Mutating a nanobody against an HTH hxlR-type protein

The target is an HTH hxlR-type domain-containing protein from unclassified Brevundimonas: MDTASHHHFHPVDRRVQAGECVVDAALDLIGGKWKGMIVYQLLSAESLRFNALKRHVGDITQRMLTKQLRELEDAGLVSRTVYAEVPPRVEYRLTQAGRGLAPVVAALRDWGETHLRLRATEDAT

The starting nanobody, numbered sequentially rather than by an antibody scheme, is: EVQLVESGGGLVQAGGSLRLSCVASGINANLDFMAWYRQPPGNERDWVATIARDETFYADSVKGRFTVSRDNAKNTLYLQMNSLEPEDTATYYCWDEDLEIWGQGTLVTVSS

Co-folded model of the target and the binder:
């Protein structure tokens, strides 16, 4: 029985179904201070537990990382898996849609190195 | 820094009930993935119960007798213990699985 269809009506999905620009919708899904780095860290590892992810992202509070992960889950980009072993374990990973962000993250990094880091370095030199 | 402080332990007769509390204090506490462990005197800590968001899990020895729950507004994790047996005597610890930190513990003694 496939019941997944009733769980994935994200507000952004409705905006796109109503004809809004997909670029604007995508930016709303992954924008903000932390989501890019979280996605980047999860692209670099198959999966991570919360505290490991917090250490990799760096200067982020527990409350903020919780909020960001819940938003990324709601967007369908991150999956939280509870392993029902004794005792249970929880890990986070990218969904198939989240893994599709790899070239987007790479393009943002390449653009930033060219247009942001280089200019800052020239000013310092 | 997050700290976990358990309370509610004490002496109770077999068949009795007790509710333990674990208050998470600190600027960045949350309770998305929390557990209770217990350590009988002179023994290792044994897992008792886990709450992972809306899912709960229990060790076989406590199923049907213990209930883990949480009140996010109070940053408090609870363990309701019913039908207590002398074998439940232990120091009970709260554990934050995400941060990998322990509370200080609260002693429960169940007399026969």
């Amino acid at each position: 029985m496939d019941t997944a269809s009733h769980h994935h009506f994200h507000p952004v999905d409705r905006r796109v179904q109503a004809g809004e620009c997909v670029v604007d919708a995508a930016l709303d899904l992954i924008g903000g201070k932390w989501k890019g780095m979280i996605v980047y860290q999860l692209l670099s590892a198959e999966s991570l537990r919360f505290n490991a992810l917090k250490r990799h992202v760096g200067d982020i509070t527990q409350r903020m990382l919780t909020k960001q992960l819940r938003e990324l889950e709601d967007a369908g980009l991150v999956s939280r898996t509870v392993y029902a072993e004794v005792p249970p374990r929880v890990e986070y990973r990218l969904t198939q849609a989240g893994r599709g962000l790899a070239p987007v993250v790479a393009a943002l990094r390449d653009w930033g190195e060219t247009h942001l880091r280089l200019r800052a370095t020239e000013d310092a030199t | 820094e997050v700290q976990l402080v358990e309370s509610g332990g004490g002496l109770v007769q077999a068949g009795g009930s007790l509710r333990l509390s674990c208050v998470a204090s600190g600027i960045n506490a949350n309770l998305d993935f929390m557990a209770w462990y217990r350590q009988p005197p002179g023994n290792e800590r044994d897992w008792v119960a886990t709450i992972a968001r809306d899912e709960t899990f229990y060790a076989d020895s406590v199923k049907g007798r213990f209930t883990v729950s949480r009140d996010n507004a109070k940053n408090t994790l609870y363990l309701q213990m019913n039908s207590l047996e002398p074998e439940d005597t232990a120091t009970y610890y709260c554990w934050d699985e995400d941060l990998e930190i322990w509370g200080q513990g609260t002693l429960v003694t169940v007399s026969s």

All structures and binding changes described here are computed predictions, not experimental observations.

What does N30D, in the binder's CDR1, do to the starting design? It is predicted to weaken binding. N30 rests against target Q62 and hydrogen-bonds to T66, whereas aspartate touches Q62 and R63 without that bond. Contacts shift elsewhere too, and binder D98 loses its backbone hydrogen bond to target N51. The starting sequence remains the working design.

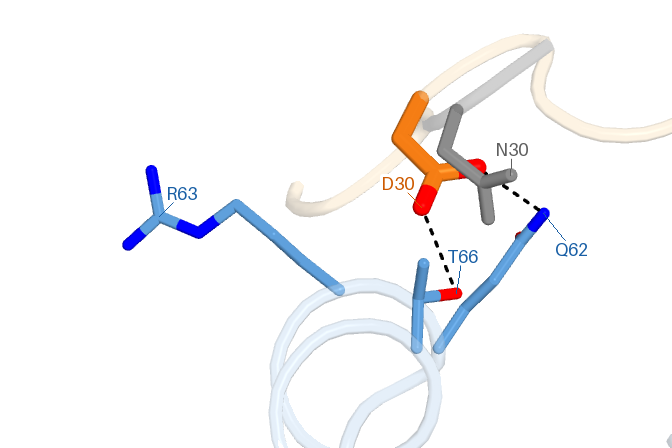
N30D beside target Q62, R63 and T66, with the old side chain gray, the new one orange and target residues blue. Each close-up shows one of several predicted models, with close polar atoms joined by dashes; a bond that most other predictions lack is treated as absent in the text.

How does N30P/D32R/A52S, spanning CDR1 and CDR2, fare? Predicted binding weakens greatly, and the binder cannot be placed reliably. Binder D32 had formed a salt bridge with target R70, which arginine might repel, and proline cannot reproduce the side-chain hydrogen bonding of N30. No single mutation can be assigned the blame.

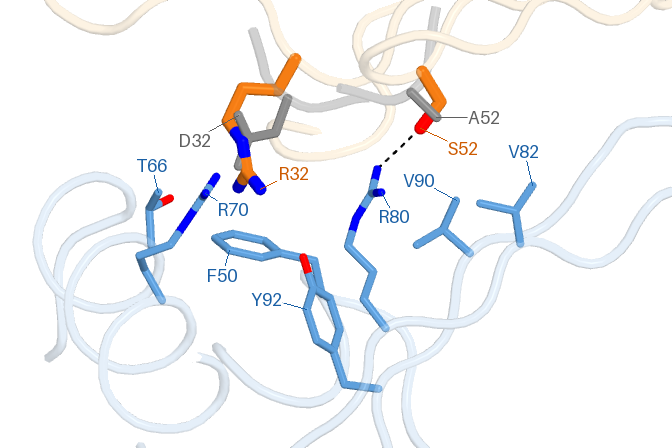
D32R and A52S, with target residues including T66, R70, R80 and V82.

What about I27L in CDR1? This design is predicted to leave binding about the same and is not kept. Both side chains only graze target R63, so reshaping this hydrophobic group probably matters little to the interface.

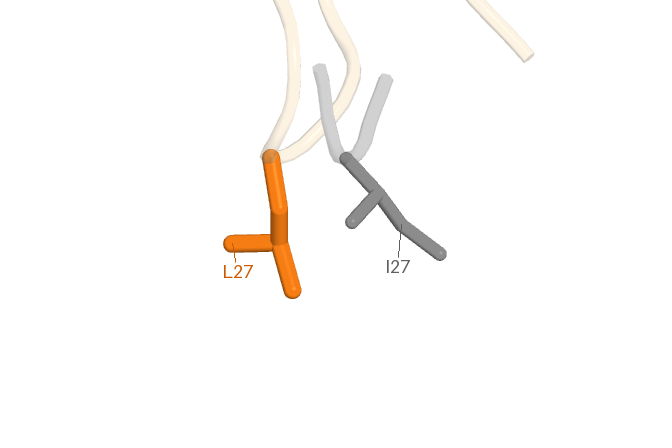
I27L, with no target residue near enough to be drawn.

What happens with I27T/N28V in the same loop? The pair is predicted to weaken binding. Binder position 27 stays peripheral, while valine gives up the contact N28 made with target T61. The backbone bond from binder D98 to target N51 also disappears, suggesting an effect beyond CDR1.

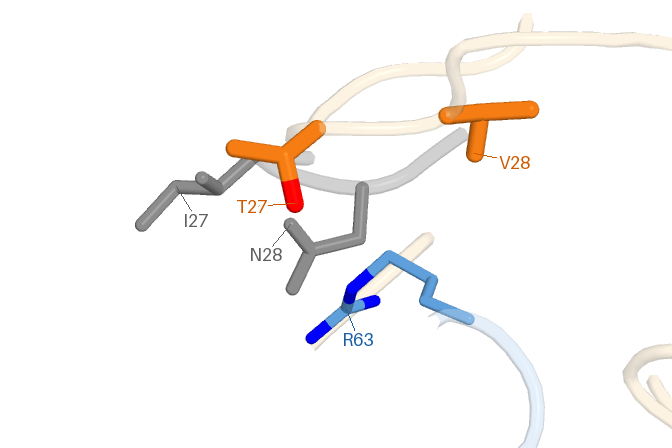
I27T/N28V near target R63, with the old binder laid onto the new pose.

How does N28L do alone? It is predicted to weaken binding. Leucine finds no lasting partner, and both the target T61 contact and the backbone bond to target N51 are lost again. With the valine design, this suggests that binder position 28 is a poor place for hydrophobic bulk.

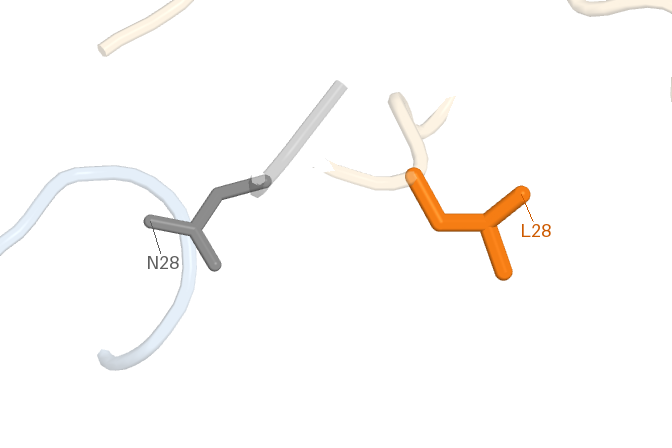
N28L, with the old binder laid onto the new pose and no target residue close enough to show.

What follows from N30T/F33L/R53G? A large weakening of binding is predicted, with no dependable bound structure. Binder F33 had lain against target R89 and V90, and R53 in CDR2 had formed a salt bridge with target E73. Glycine removes a positive charge near target R70 and R80 but sacrifices that bridge, one of several possible costs.

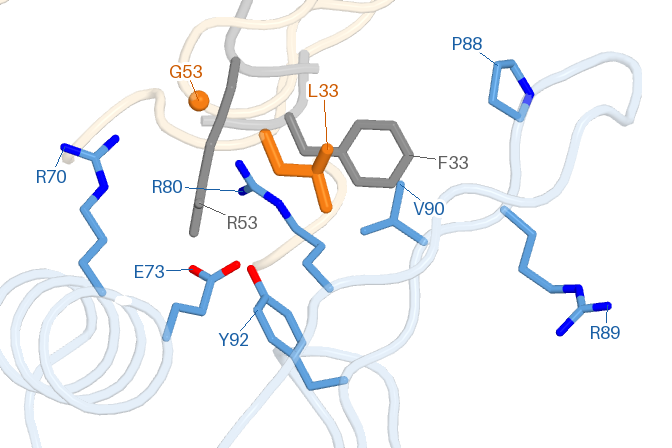
R53G and F33L, with target residues including R70, E73, R80, R89 and V90.

What does N28G/D98N, in CDR1 and CDR3, do? It is predicted to strengthen binding and becomes the working design. Binder G28 trades the target T61 contact for a backbone-to-backbone hydrogen bond with R63, while binder A29 and N30 gain bonds to target R63 and Q62, respectively. Glycine's flexibility may let the loop settle closer. Binder N98 keeps the contacts of D98 with target F50 and N51, but neither mutation is tested alone, so the credit belongs to the pair.

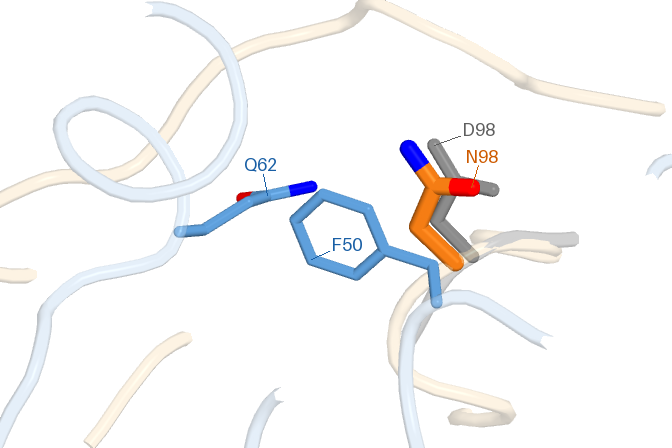
D98N with target F50 and Q62.

How does this working design respond to F57S/N98T? Its binding is predicted to weaken sharply, and its placement becomes uncertain. Serine removes the CDR2 ring that lay against target P88, while threonine branches close to a backbone that had bonded to target N51. Either could be responsible.

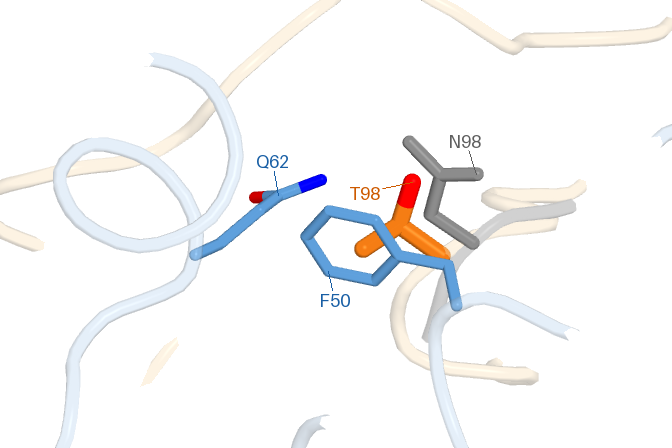
N98T with target F50 and Q62, the variant laid onto the earlier design's pose.

What is the effect of G28R/F57H/E97P? Together they are predicted to weaken binding greatly, leaving no trustworthy complex. Proline removes the salt bridge from binder E97 in CDR3 to target R49, arginine brings positive charge toward target R63, and histidine makes the ring beside target P88 more polar. Their effects cannot be separated.

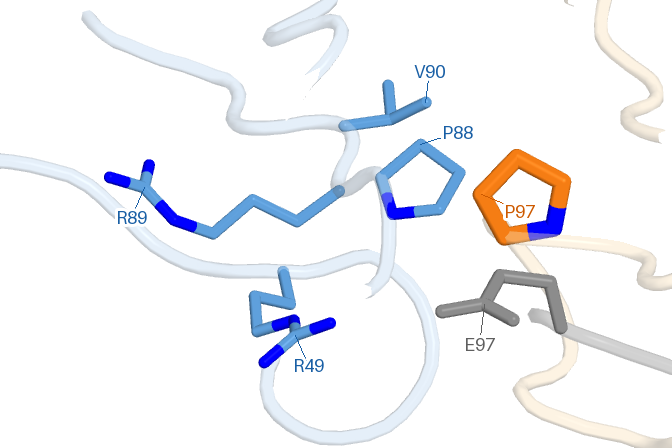
E97P with target R49, P88, R89 and V90.

What about D96N, in CDR3? Binding is predicted to weaken severely, and no reliable arrangement emerges. Binder D96 had hydrogen-bonded to target Q62. Asparagine is nearly the same size but is neutral and replaces an acceptor oxygen with a donor group, so the carboxylate seems important, whether for that bond or for the loop's shape.

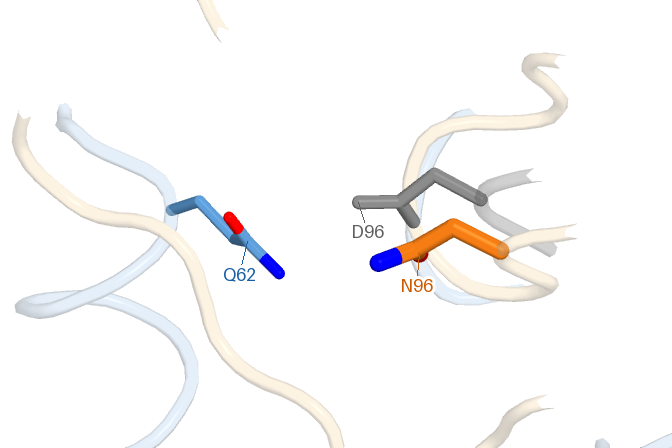
D96N with target Q62.

How does G28F fare? It is predicted to weaken binding greatly, with the binder's position left unresolved. A large ring plausibly obstructs the close approach that lets the glycine backbone bond to target R63.

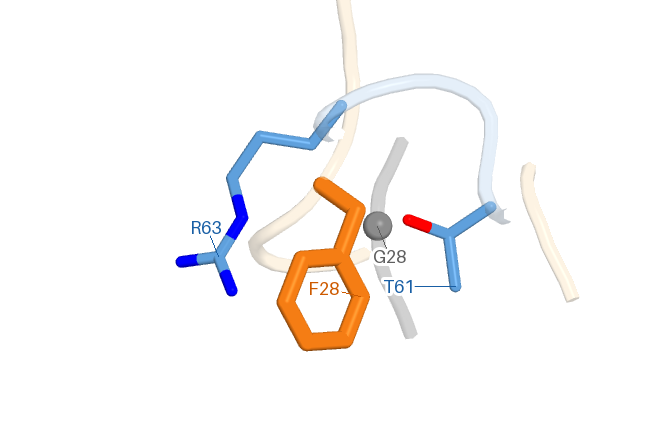
G28F with target T61 and R63.

What comes of I27Q/D32V/E100L? Much weaker binding is predicted, without a credible bound structure. Binder I27 had only brushed target T61, but D32 had touched target T66 and paired with R70, and E100 in CDR3 had rested against target N51. Losing the salt bridge is a reasonable suspect, though it is not isolated.

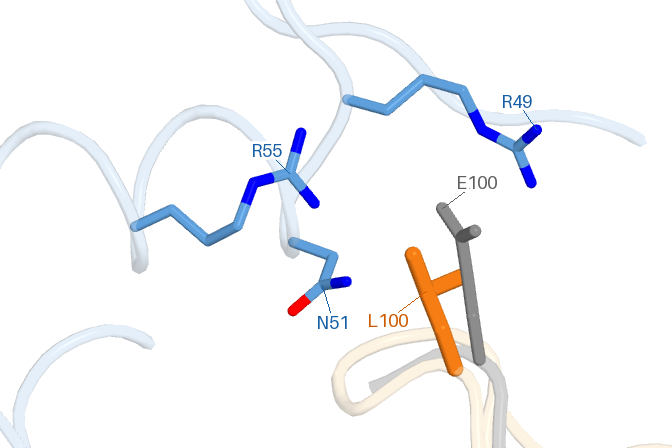
E100L with target R49, N51 and R55, the variant laid onto the earlier design's pose.

And G28L/E97L? These mutations are predicted to weaken binding sharply, and the new contacts cannot be established. Leucine adds bulk where binder G28 met target R63, and at binder position 97 it has no charge to offer target R49.

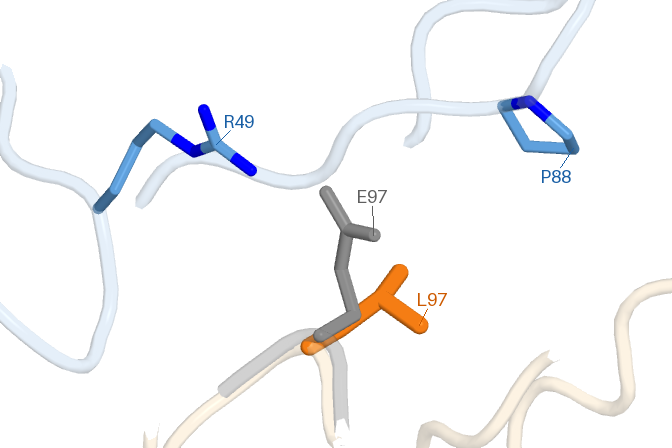
E97L with target R49 and P88, the variant laid onto the earlier design's pose.

What if the same positions take polar residues, as in G28D/E97Q? Predicted binding again weakens greatly, with no secure placement. Aspartate might seem suited to target R63, but the glycine contact ran through the backbone, where side-chain charge need not help. Glutamine keeps the length of binder E97 but cannot form its salt bridge with target R49.

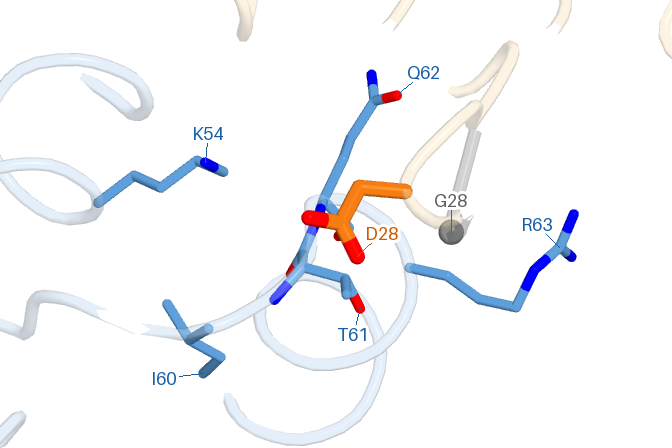
G28D with target residues including T61, Q62 and R63, the variant laid onto the earlier design's pose.

What does N30D do now that N28G/D98N is present? Here it is predicted to strengthen binding, and it joins the working design. Aspartate preserves the asparagine's hydrogen bonds to target Q62 and T66 and its contact with R63, while binder F57 regains a contact with target V82. Negative charge near target R63 may pay off only when the loop also holds the T66 bond, which this mutation lost in the starting design.

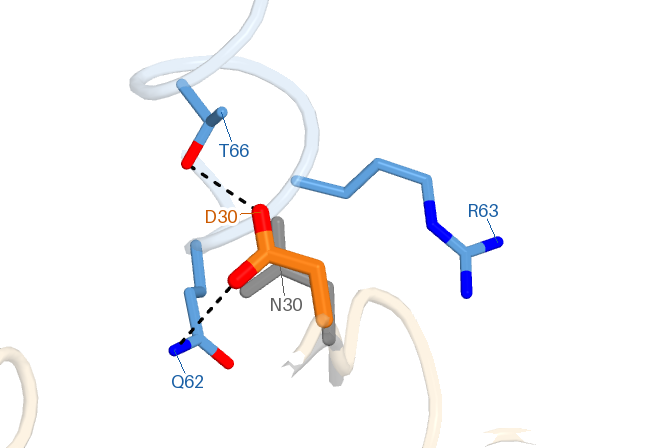
N30D with target Q62, R63 and T66.

How does D32E/E55K/F57V compare? It is predicted to weaken binding. Binder E32 still touches target T66 and pairs with R70, but K55 and V57 in CDR2 have no stable partners. Since E55 only skimmed target V82, losing the F57 ring from target V82 and P88 is the more evident possible cost.

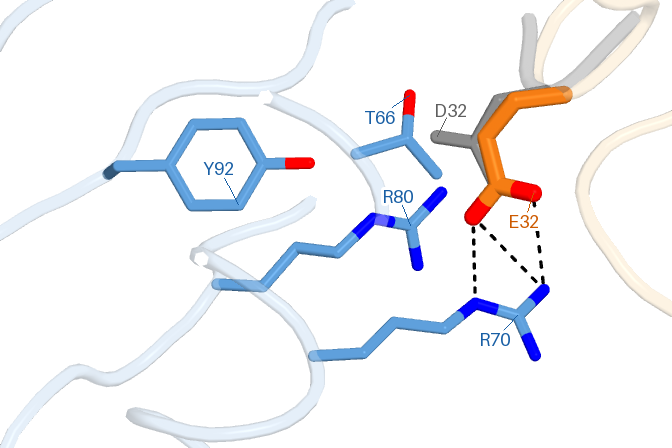
D32E with target T66, R70, R80 and Y92.

What happens with D30R? The charge reversal is predicted to weaken binding greatly. Arginine keeps the backbone hydrogen bond with target Q62 but loses the side-chain bonds to Q62 and T66, and it brings positive charge close to target R70. This arginine-bearing helix probably suits a short hydrogen-bond acceptor better.

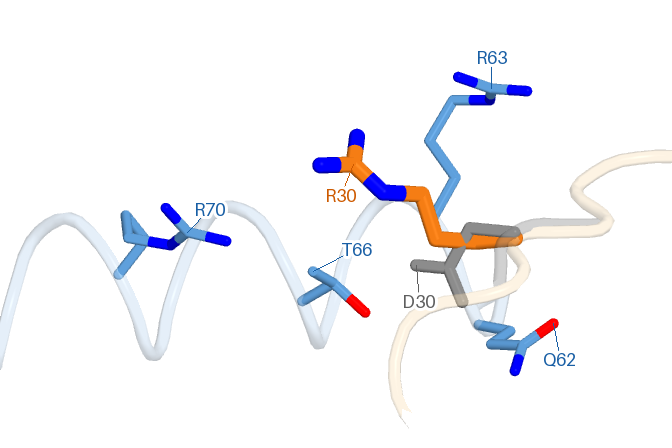
D30R with target Q62, R63, T66 and R70.

What does F33N/T50S/E97D, with a mutation in each CDR, do? It is predicted to strengthen binding, and all three are carried forward. Binder D97 keeps the salt bridge to target R49 and adds a backbone hydrogen bond with it. Binder E100 now pairs with R49 too, and binder L99 gains a backbone bond to target N51. Binder S50 retains the contact with target P88, while N33 largely gives up those with R89 and V90. A better-connected CDR3 may outweigh that loss, though no mutation is isolated.

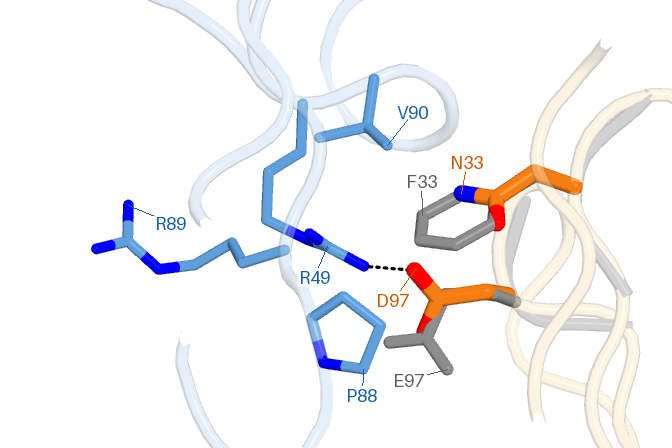
E97D and F33N with target R49, P88, R89 and V90.

How does F57Q/D97E fare? Binding is predicted to weaken, so the working design stands. Glutamine reaches target P88 but not V82, and binder S50 loses its P88 contact. Glutamate keeps the salt bridge to target R49 without the backbone bond, so both mutations may contribute.

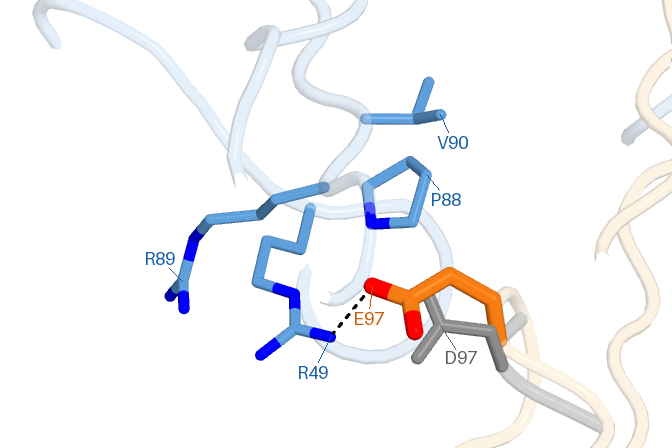
D97E with target R49, P88, R89 and V90.

The best design overall carries N28G/N30D/F33N/T50S/E97D/D98N and is predicted to bind far more strongly than the start: EVQLVESGGGLVQAGGSLRLSCVASGIGADLDNMAWYRQPPGNERDWVASIARDETFYADSVKGRFTVSRDNAKNTLYLQMNSLEPEDTATYYCWDDNLEIWGQGTLVTVSS

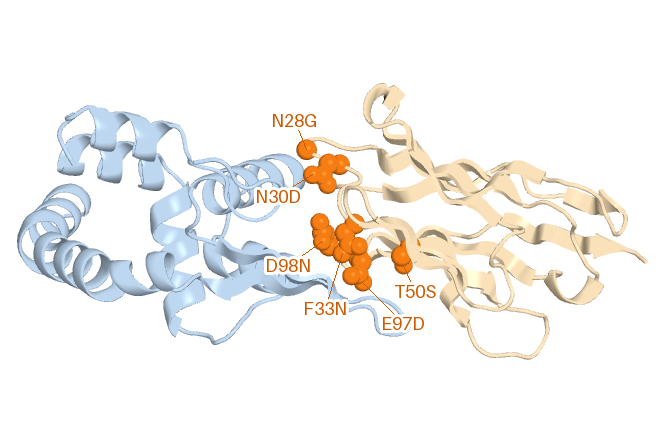
The final complex, with the target pale blue, the binder pale orange and side chains that differ from the start as orange spheres.

The predictions favor a binder that meets the target helix bearing Q62, R63, T66 and R70 with a compact, acidic CDR1. That means glycine at position 28 for backbone bonding, aspartate at 30 once N28G/D98N is in place, and an acid at 32 for the salt bridge. In CDR3 they favor D96 facing target Q62, the acids D97 and E100 around target R49, and backbone bonds from N98 and L99 to target N51.

The target's nonpolar patch of V82, V86, P87 and P88 appears to suit aromatic cover, supplied by binder F57 and the untested framework residue W47, while binder R53 pairs with target E73. On the binder, the predictions argue against bulk at 28, positive charge at 30 and a neutral amide at 96. Removing the acid at 32 or 97 or the ring at 57 also looks best avoided, although that evidence comes only from combined mutations.